Designing a minibinder against a bacteriocin immunity protein

The binder covers a mostly helical surface of a bacteriocin immunity protein from Eubacteriales, where aromatic and aliphatic side chains lie alongside lysine-bearing loops. All structures and outcomes here are computed, so experiments might show something different.

Target sequence: MGNSEKLSRKEKRELVENNLLARVYDLILNEQTSEEERSNLVEFKNAVESGKDFQLETMKLAENLRQLALRKFKHKEKLSDEVSKFYMDISTTGLFEKNLAIGLCATKFWLQ

Starting binder, 80 residues: SPFTPDEEEAYDLAYEIIEKGIEKGKPEFIYKAIFLFQALQNIEDPELRRKILEVLRTLAERFDELTPEDAERLIDRLRE

A model of the two together, with the target as the first chain:
């Protein structure tokens, strides 16, 4: 149990989470990040640092970024490049598409 | 135009899928359309970009017959 190949499930999870959070800090500081994107990233950062469930907050961040992408899409716009890459990454690792209960939210934003 | 020709086609297809998803009450298709559009914009590999366009065309053309599970399988095949 004393080498890196024997990391516990908890230790592996914490490493992944710490790397994701570090990436969020980089996005918050990136000048290309829009104010709407930054607000969502800061909310995520504050929530996980206050002790909220990391997986749940990641899923909420992914949902918020998707709704933002939908609003921008309607106006022929897009997420900034690095936030878009981040969104893609957390969407594939967090089972993002399988946890959606949000058809009403998407419809609401589209019709606005 | 801020979009390449591939991106313009993807935009038009995704727009159609979103409108149909709202009209027919299939919200998972709306989210998949946005995901595929953003994936195409973030991927430089021309073969993968072509495959993404093919999935978008399939979702738009066969919208009424595809289930959410069918659409998920099409997207999963993009990951090989």
């Amino acid at each position: 149990m004393g080498n890196s190949e024997k990391l516990s499930r908890k230790e592996k999870r914490e490493l992944v989470e710490n790397n994701l959070l570090a990436r969020v800090y980089d996005l918050i500081l990136n000048e290309q990040t829009s104010e709407e994107e930054r607000s969502n990233l800061v909310e995520f950062k504050n929530a996980v640092e206050s002790g909220k469930d990391f997986q749940l907050e990641t899923m909420k961040l992914a949902e918020n970024l998707r709704q933002l992408a939908l609003r921008k899409f309607k106006h022929k716009e897009k997420l900034s490049d690095e936030v878009s890459k981040f969104y893609m990454d957390i969407s594939t690792t967090g089972l993002f598409e399988k946890n959606l209960a949000i058809g009403l939210c998407a419809t609401k934003f589209w019709l606005q | 135009s801020p979009f390449t020709p591939d991106e313009e086609e993807a935009y038009d297809l995704a727009y159609e899928i979103i409108e149909k998803g709202i009209e027919k009450g299939k919200p998972e298709f709306i989210y998949k359309a946005i995901f595929l559009f953003q994936a195409l914009q973030n991927i430089e590999d021309p073969e993968l970009r072509r495959k993404i366009l093919e999935v978008l065309r399939t979702l738009a053309e066969r919208f009424d017959e595809l289930t959410p599970e069918d659409a998920e399988r099409l997207i999963d095949r993009l990951r090989e």

The binder's helix 1 gathers Y11, A14, Y15 and I18 around target F73 and also reaches target W110. Its helix 2 adds I34 and F37 against target F73 and extends across target R66, M88 and S84. Each round mutates the binder and compares it with the reference, the best design so far, initially the starting binder.

Round 1. Problem: What do A14→Y in helix 1 and E72→Y in helix 4 do? Solution: Computed binding drops sharply, and the binder has no reliable placement. A14 sat against target F73, while E72 had no steady partner. Tyrosine may be too bulky for the alanine's space, although the mutations are not tested separately.

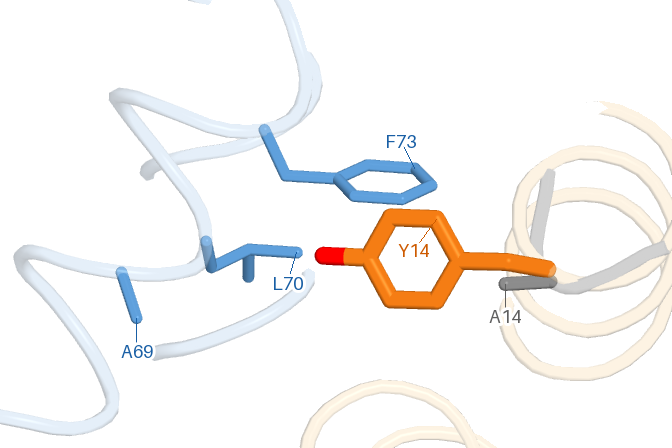
A14→Y is overlaid on the earlier pose near target A69, L70 and F73, with the old side chain gray, the new one orange and target residues blue. Throughout, dashed lines are the polar contacts of just the one model drawn; a bond that most other predictions lack is treated as absent in the text.

Round 2. Problem: How do K32→Y and N42→E, both in helix 2, fare? Solution: They are predicted to be strongly deleterious. K32 formed a salt bridge with target E97, and N42 a hydrogen bond with target S84. Tyrosine cannot supply lysine's positive charge, which may contribute, but the variant's contacts are too uncertain to tell.

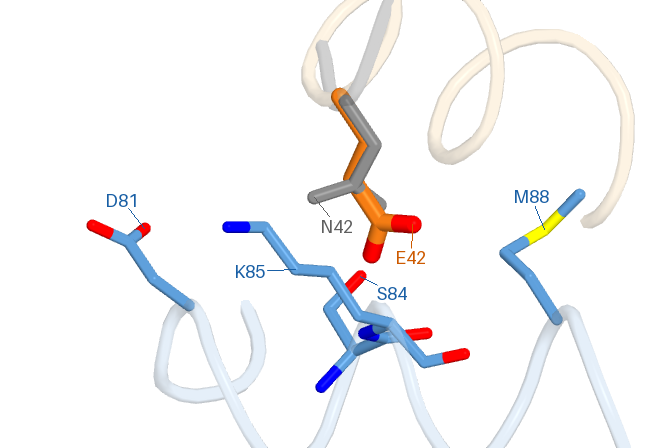
N42→E is overlaid on the earlier pose beside target D81, S84, K85 and M88.

Round 3. Problem: What follows from F35→M and F37→R in helix 2? Solution: The modelled interaction gets much weaker, with no dependable pose. F35 lay against target M88, S91 and T92, and F37 against target F73. Trading both rings for flexible chains, one charged, probably costs hydrophobic packing.

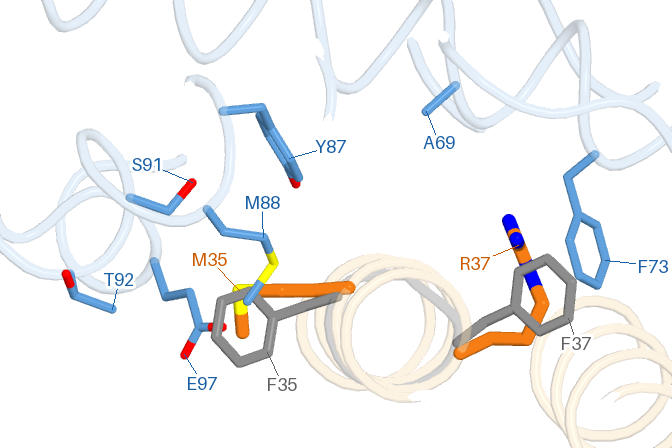
F35→M and F37→R are superimposed on the earlier pose near target F73, M88, S91 and T92.

Round 4. Problem: What does F35→L do alone? Solution: Computed binding goes down, and the placement becomes uncertain. Leucine is still hydrophobic, so the target patch at M88, S91 and T92 seems to prefer phenylalanine's larger, flatter surface.

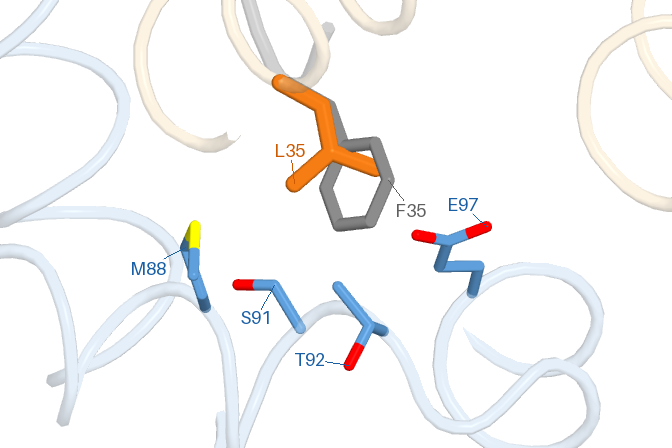
F35→L appears with target M88, S91, T92 and E97.

Round 5. Problem: How does A39→I in helix 2 affect the complex? Solution: It is predicted to destabilize it. Alanine only grazed target M88, and the isoleucine variant cannot be placed reliably. A light contact need not mean there is room for a branched side chain.

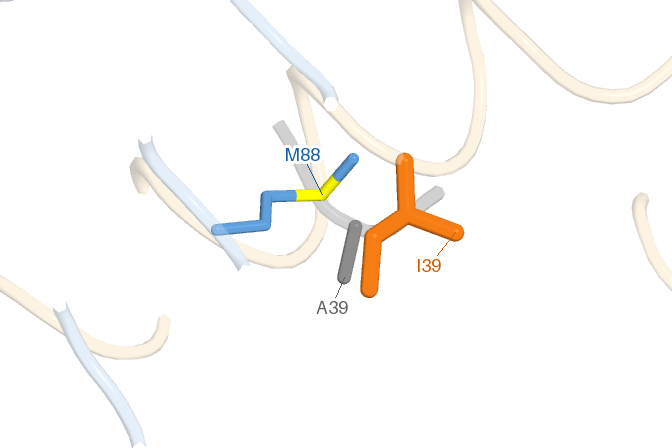
A39→I is shown beside target M88.

Round 6. Problem: What is the effect of Q38→M in helix 2? Solution: The modelled interaction gets much stronger, and this variant becomes the reference. Glutamine rested on target L79, whereas methionine lies against target S84 and Y87. Binder I22 also gains contact with target T107. Replacing a polar amide with a flexible, nonpolar chain plausibly makes this position easier to bury beside the target's tyrosine ring.

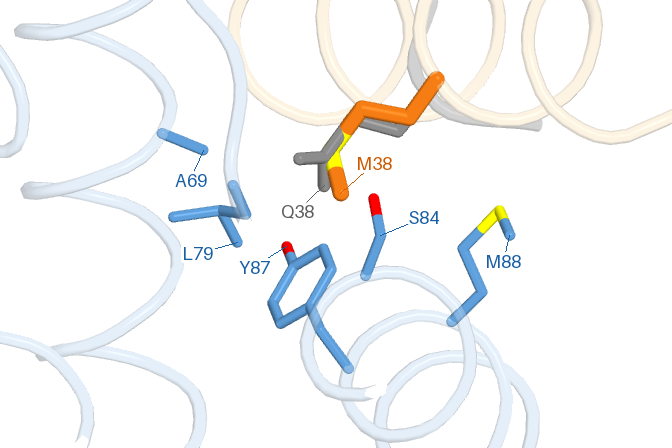
Q38→M is shown among target A69, L79, S84, Y87 and M88.

Round 7. Problem: What happens with Y31→D and M38→L in helix 2? Solution: Computed binding falls steeply. Y31's packing against target R66 gives way to a salt bridge, and L38 touches target Y87 and M88 instead of S84 and Y87. Binder E7 gains a salt bridge to target K78, while binder I34 loses target A69. The new charge pairs apparently fail to compensate for the altered packing.

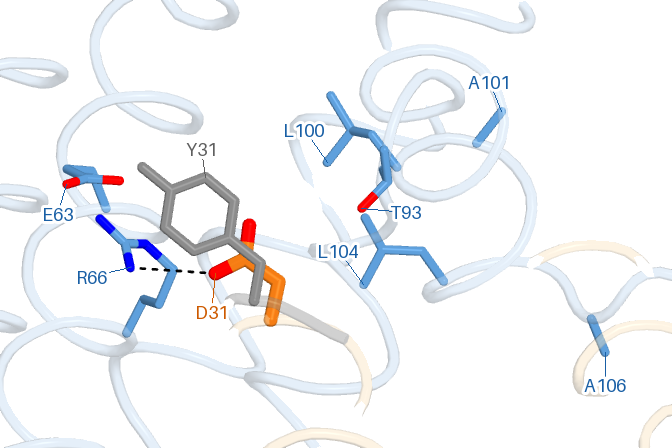
Y31→D is drawn with target residues including E63, R66 and A106.

Round 8. Problem: How do F37→D and Q41→E in helix 2 compare with the reference? Solution: They are predicted to destabilize the complex greatly, leaving its geometry unresolved. F37 met target F73, and Q41 brushed target K78. Glutamate might suit a nearby lysine, but aspartate is a poor chemical match for a phenyl ring.

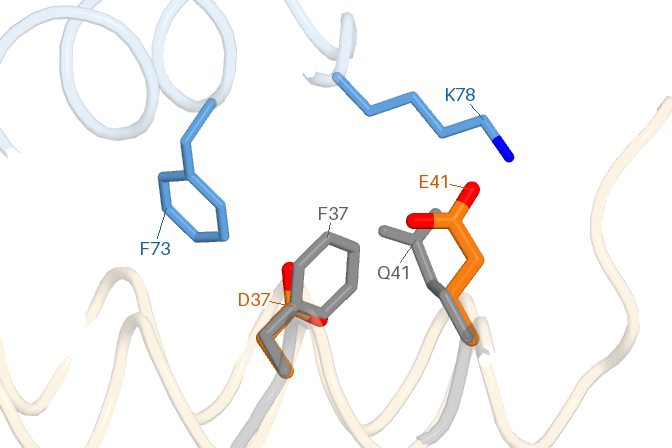
F37→D and Q41→E are overlaid on the earlier pose beside target F73 and K78.

Round 9. Problem: What comes of E8→F in helix 1 with Y31→H in helix 2? Solution: The modelled interaction weakens greatly, and no trustworthy pose emerges. E8 paired with target K76, and Y31 leaned on target R66. Removing the charge, shrinking the ring or both could be responsible.

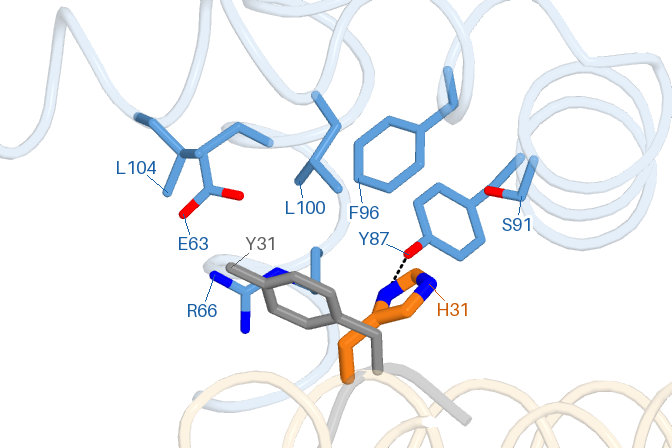
Y31→H appears with target residues including E63, R66 and Y87.

Round 10. Problem: What do N42→D in helix 2 and R79→Y in helix 4 do? Solution: The pair is predicted to be highly deleterious. In the reference, N42 contacts target M88 and R79 skims target T92. Aspartate may be costlier to bury than asparagine, but the variant's placement is too doubtful to confirm this.

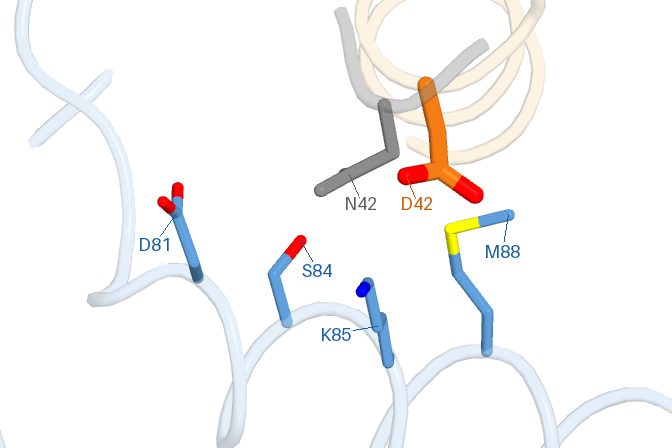
N42→D is shown with target D81, S84, K85 and M88.

Round 11. Problem: How does the design respond to Y15→M and I22→N in helix 1? Solution: Computed binding goes far down. M15 keeps the tyrosine's contact with target F73 but loses target W110. N22 only grazes that tryptophan, whereas I22 covered it and target T107. The binder shifts, and its I34 and M38 lose contacts too, suggesting that nonpolar cover on target W110 helps seat both helices.

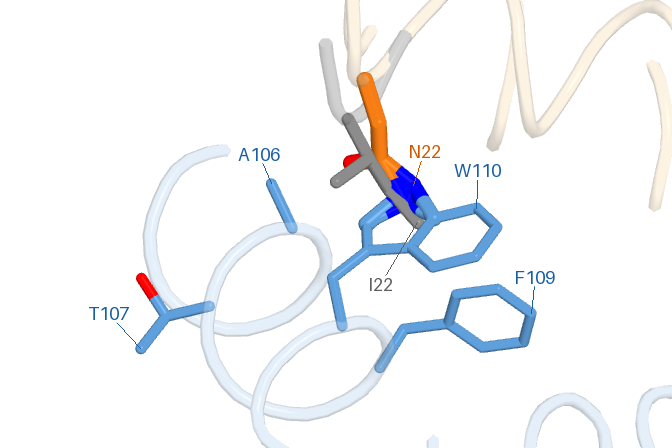
I22→N is drawn with target A106, T107, F109 and W110.

Round 12. Problem: What results from Y31→D with F35→N in helix 2? Solution: The modelled interaction becomes far weaker. Y31 rested against target R66, and F35 against target M88 and T92, but their replacements make only glancing contacts. Binder I34 also loses target A69, and binder N42 loses target M88. Short polar groups seem unable to fill the space the rings occupied.

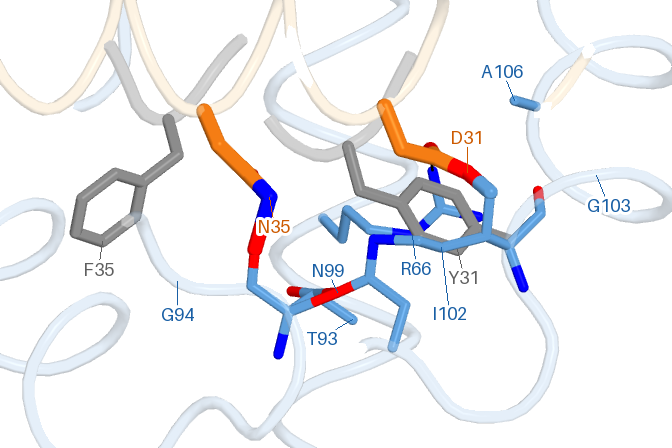
Y31→D and F35→N appear with target residues including R66, N99, I102 and A106.

Round 13. Problem: How do I18→T in helix 1 and A39→G in helix 2 fare? Solution: They are predicted to destabilize the complex severely. I18 spanned target F73 and W110, while threonine merely brushes the former. Position 39 still grazes target M88. The pose moves, taking binder Y15 and I22 off target W110. Lost hydrophobic bulk may be the cause, though glycine can also loosen a helix.

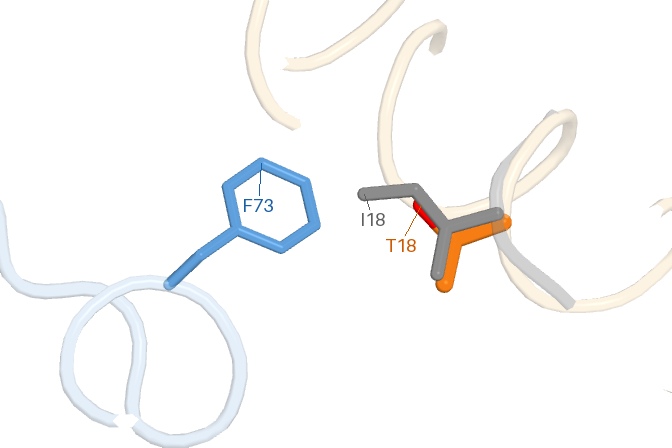
I18→T is shown by target F73, with the old binder overlaid on the new pose.

Round 14. Problem: What does F37→L in helix 2 do by itself? Solution: Computed binding drops heavily, with no reliable pose. This single mutation isolates the side chain facing target F73. Hydrophobicity alone appears insufficient, and the ring's shape or reach probably matters.

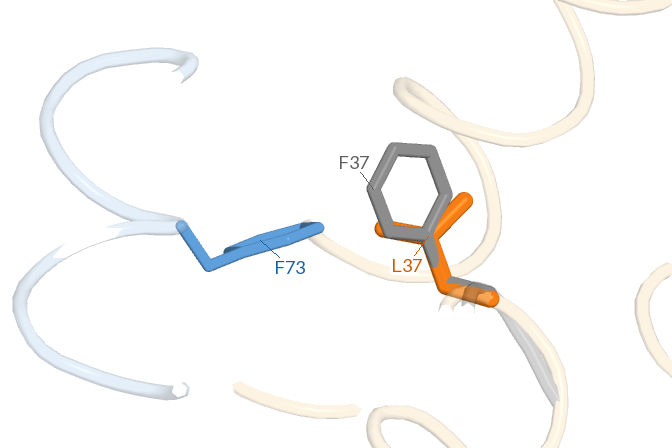
F37→L is superimposed on the earlier pose next to target F73.

Round 15. Problem: What is the effect of Y11→F and Y15→F in helix 1? Solution: They are predicted to be strongly deleterious, and the placement becomes uncertain. Y11 hydrogen-bonded to the backbone of target F73 and lay against target F73 and K76, while Y15 touched target F73 and W110. Only the hydroxyls are removed, so Y11's hydrogen bond is a plausible explanation, though Y15 may also contribute.

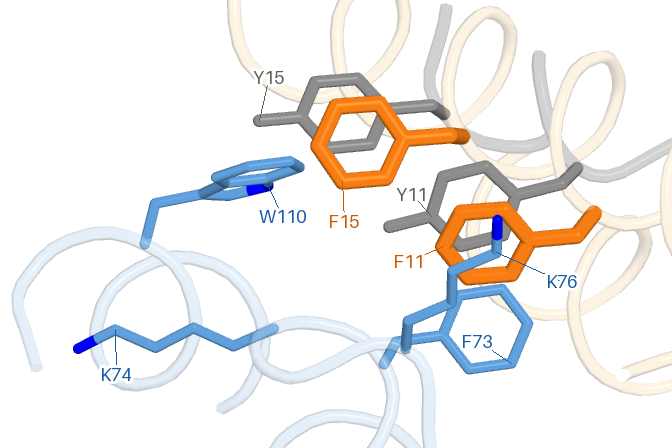
Y11→F and Y15→F are drawn with target F73, K74, K76 and W110.

Round 16. Problem: What happens with M38→L and N42→H in helix 2? Solution: The pair is predicted to be about neutral, and the reference stays. L38 keeps target Y87 but loses target S84. H42 leaves target M88 for D81 and K85, and hydrogen-bonds to target S84. The shifted binder gains contacts with target K78 as its I22 leaves target T107, so gains may offset losses. Leucine's tolerance here hints that Y31→D was the larger liability in round 7.

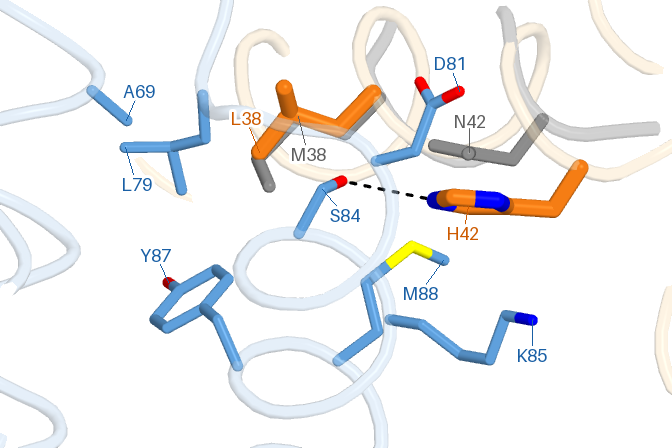
M38→L and N42→H appear with target residues including D81, S84, K85 and Y87.

Round 17. Problem: What follows from I34→L in helix 2 and I43→T in a loop? Solution: Computed binding goes up, and both mutations join M38 in the reference. L34 meets the same target A69, L70 and F73 as isoleucine, and position 43 has no steady partner before or after. Binder I30 gains target T107, while binder M38 trades target S84 for A69. Leucine's different branching may improve the fit, but neither mutation can be credited alone.

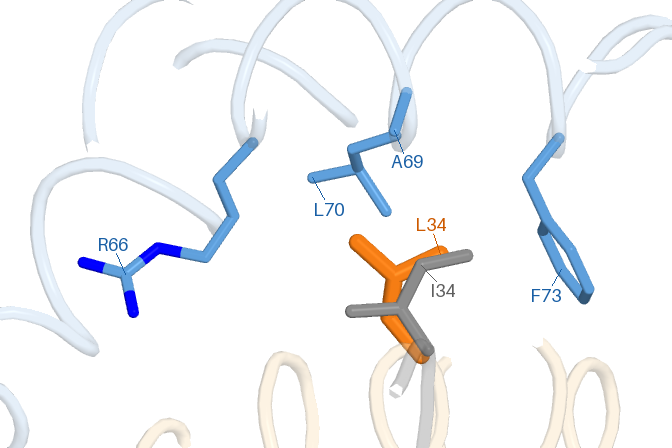
I34→L is shown among target R66, A69, L70 and F73.

Round 18. Problem: How do L48→Q in helix 3 and E72→Q in helix 4 fare? Solution: They are predicted to stabilize the complex, and both enter the reference. Neither position had a steady contact, but Q72 now rests against target K98. Binder P27 and E28 gain target L100, and binder N42 hydrogen-bonds to the backbone of target K85. The contacts do not explain what Q48 contributes, or why glutamine reaches a lysine that glutamate did not.

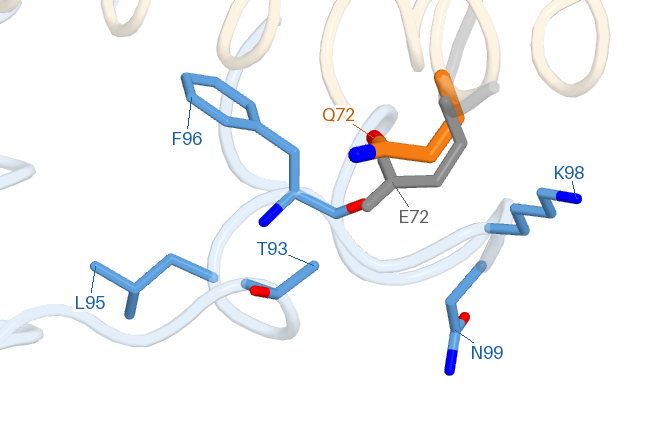
E72→Q is drawn with target T93, L95, F96, K98 and N99.

Round 19. Problem: What do Y15→P in helix 1 and P27→N in helix 2 do? Solution: The modelled interaction gets much weaker, so the reference stands. Y15 touched target F73 and W110, and P27 target L100 and G103, but neither replacement holds a steady contact. The binder shifts toward target E77, K78 and L79, while its Y11 loses hydrogen bonds to the backbone of target F73 and K74. Proline lacks a backbone NH and may distort helix 1.

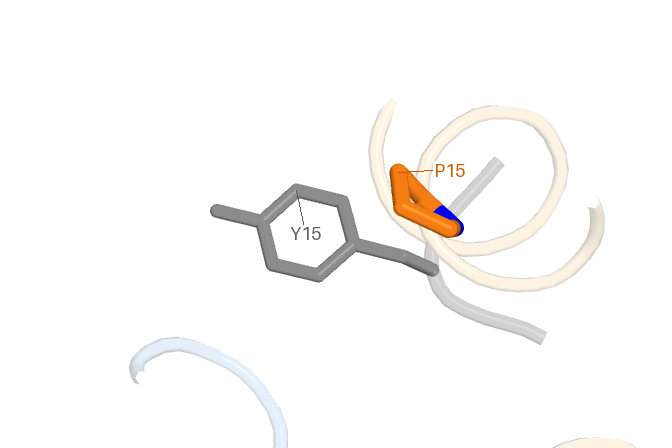
Y15→P is shown with the old binder overlaid on the new pose.

The best design overall is the reference from round 18, carrying I34→L, Q38→M, I43→T, L48→Q and E72→Q. Its predicted binding is far stronger than that of the starting binder.

Final sequence: SPFTPDEEEAYDLAYEIIEKGIEKGKPEFIYKALFLFMALQNTEDPEQRRKILEVLRTLAERFDELTPEDAQRLIDRLRE

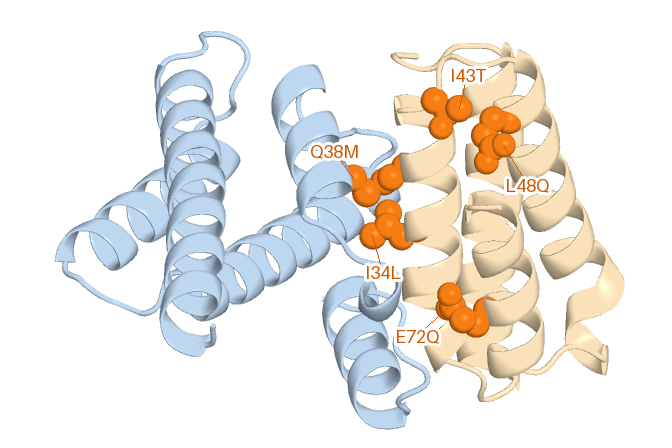
The final complex shows the target in pale blue and the binder in pale orange, with side chains changed from the start as orange spheres.

The predictions favor a binder that surrounds target F73 and covers target W110 with well-fitted nonpolar groups. On the binder, that means tyrosines at 11 and 15, with Y11 hydrogen-bonding to the target backbone, a small residue at 14, isoleucines at 18 and 22, leucine at 34 and phenylalanine at 37. Helix 2 also does best with Y31 against target R66, F35 against target M88 and alanine at 39. Methionine at 38, beside target Y87, gives the clearest predicted gain from a single mutation.

Around this core, the favored design keeps polar side chains: binder E8 pairs with target K76, binder N42 hydrogen-bonds to target S84, and binder Q72 meets target K98. The predictions argue directly against leucine at binder positions 35 and 37 and isoleucine at 39. With less certainty, because those mutations came in pairs, they also discourage short polar or charged groups in the hydrophobic core, acids at 42, bulk at 14, loss of the helix 1 tyrosine hydroxyls, and new proline or glycine within the contacting helices.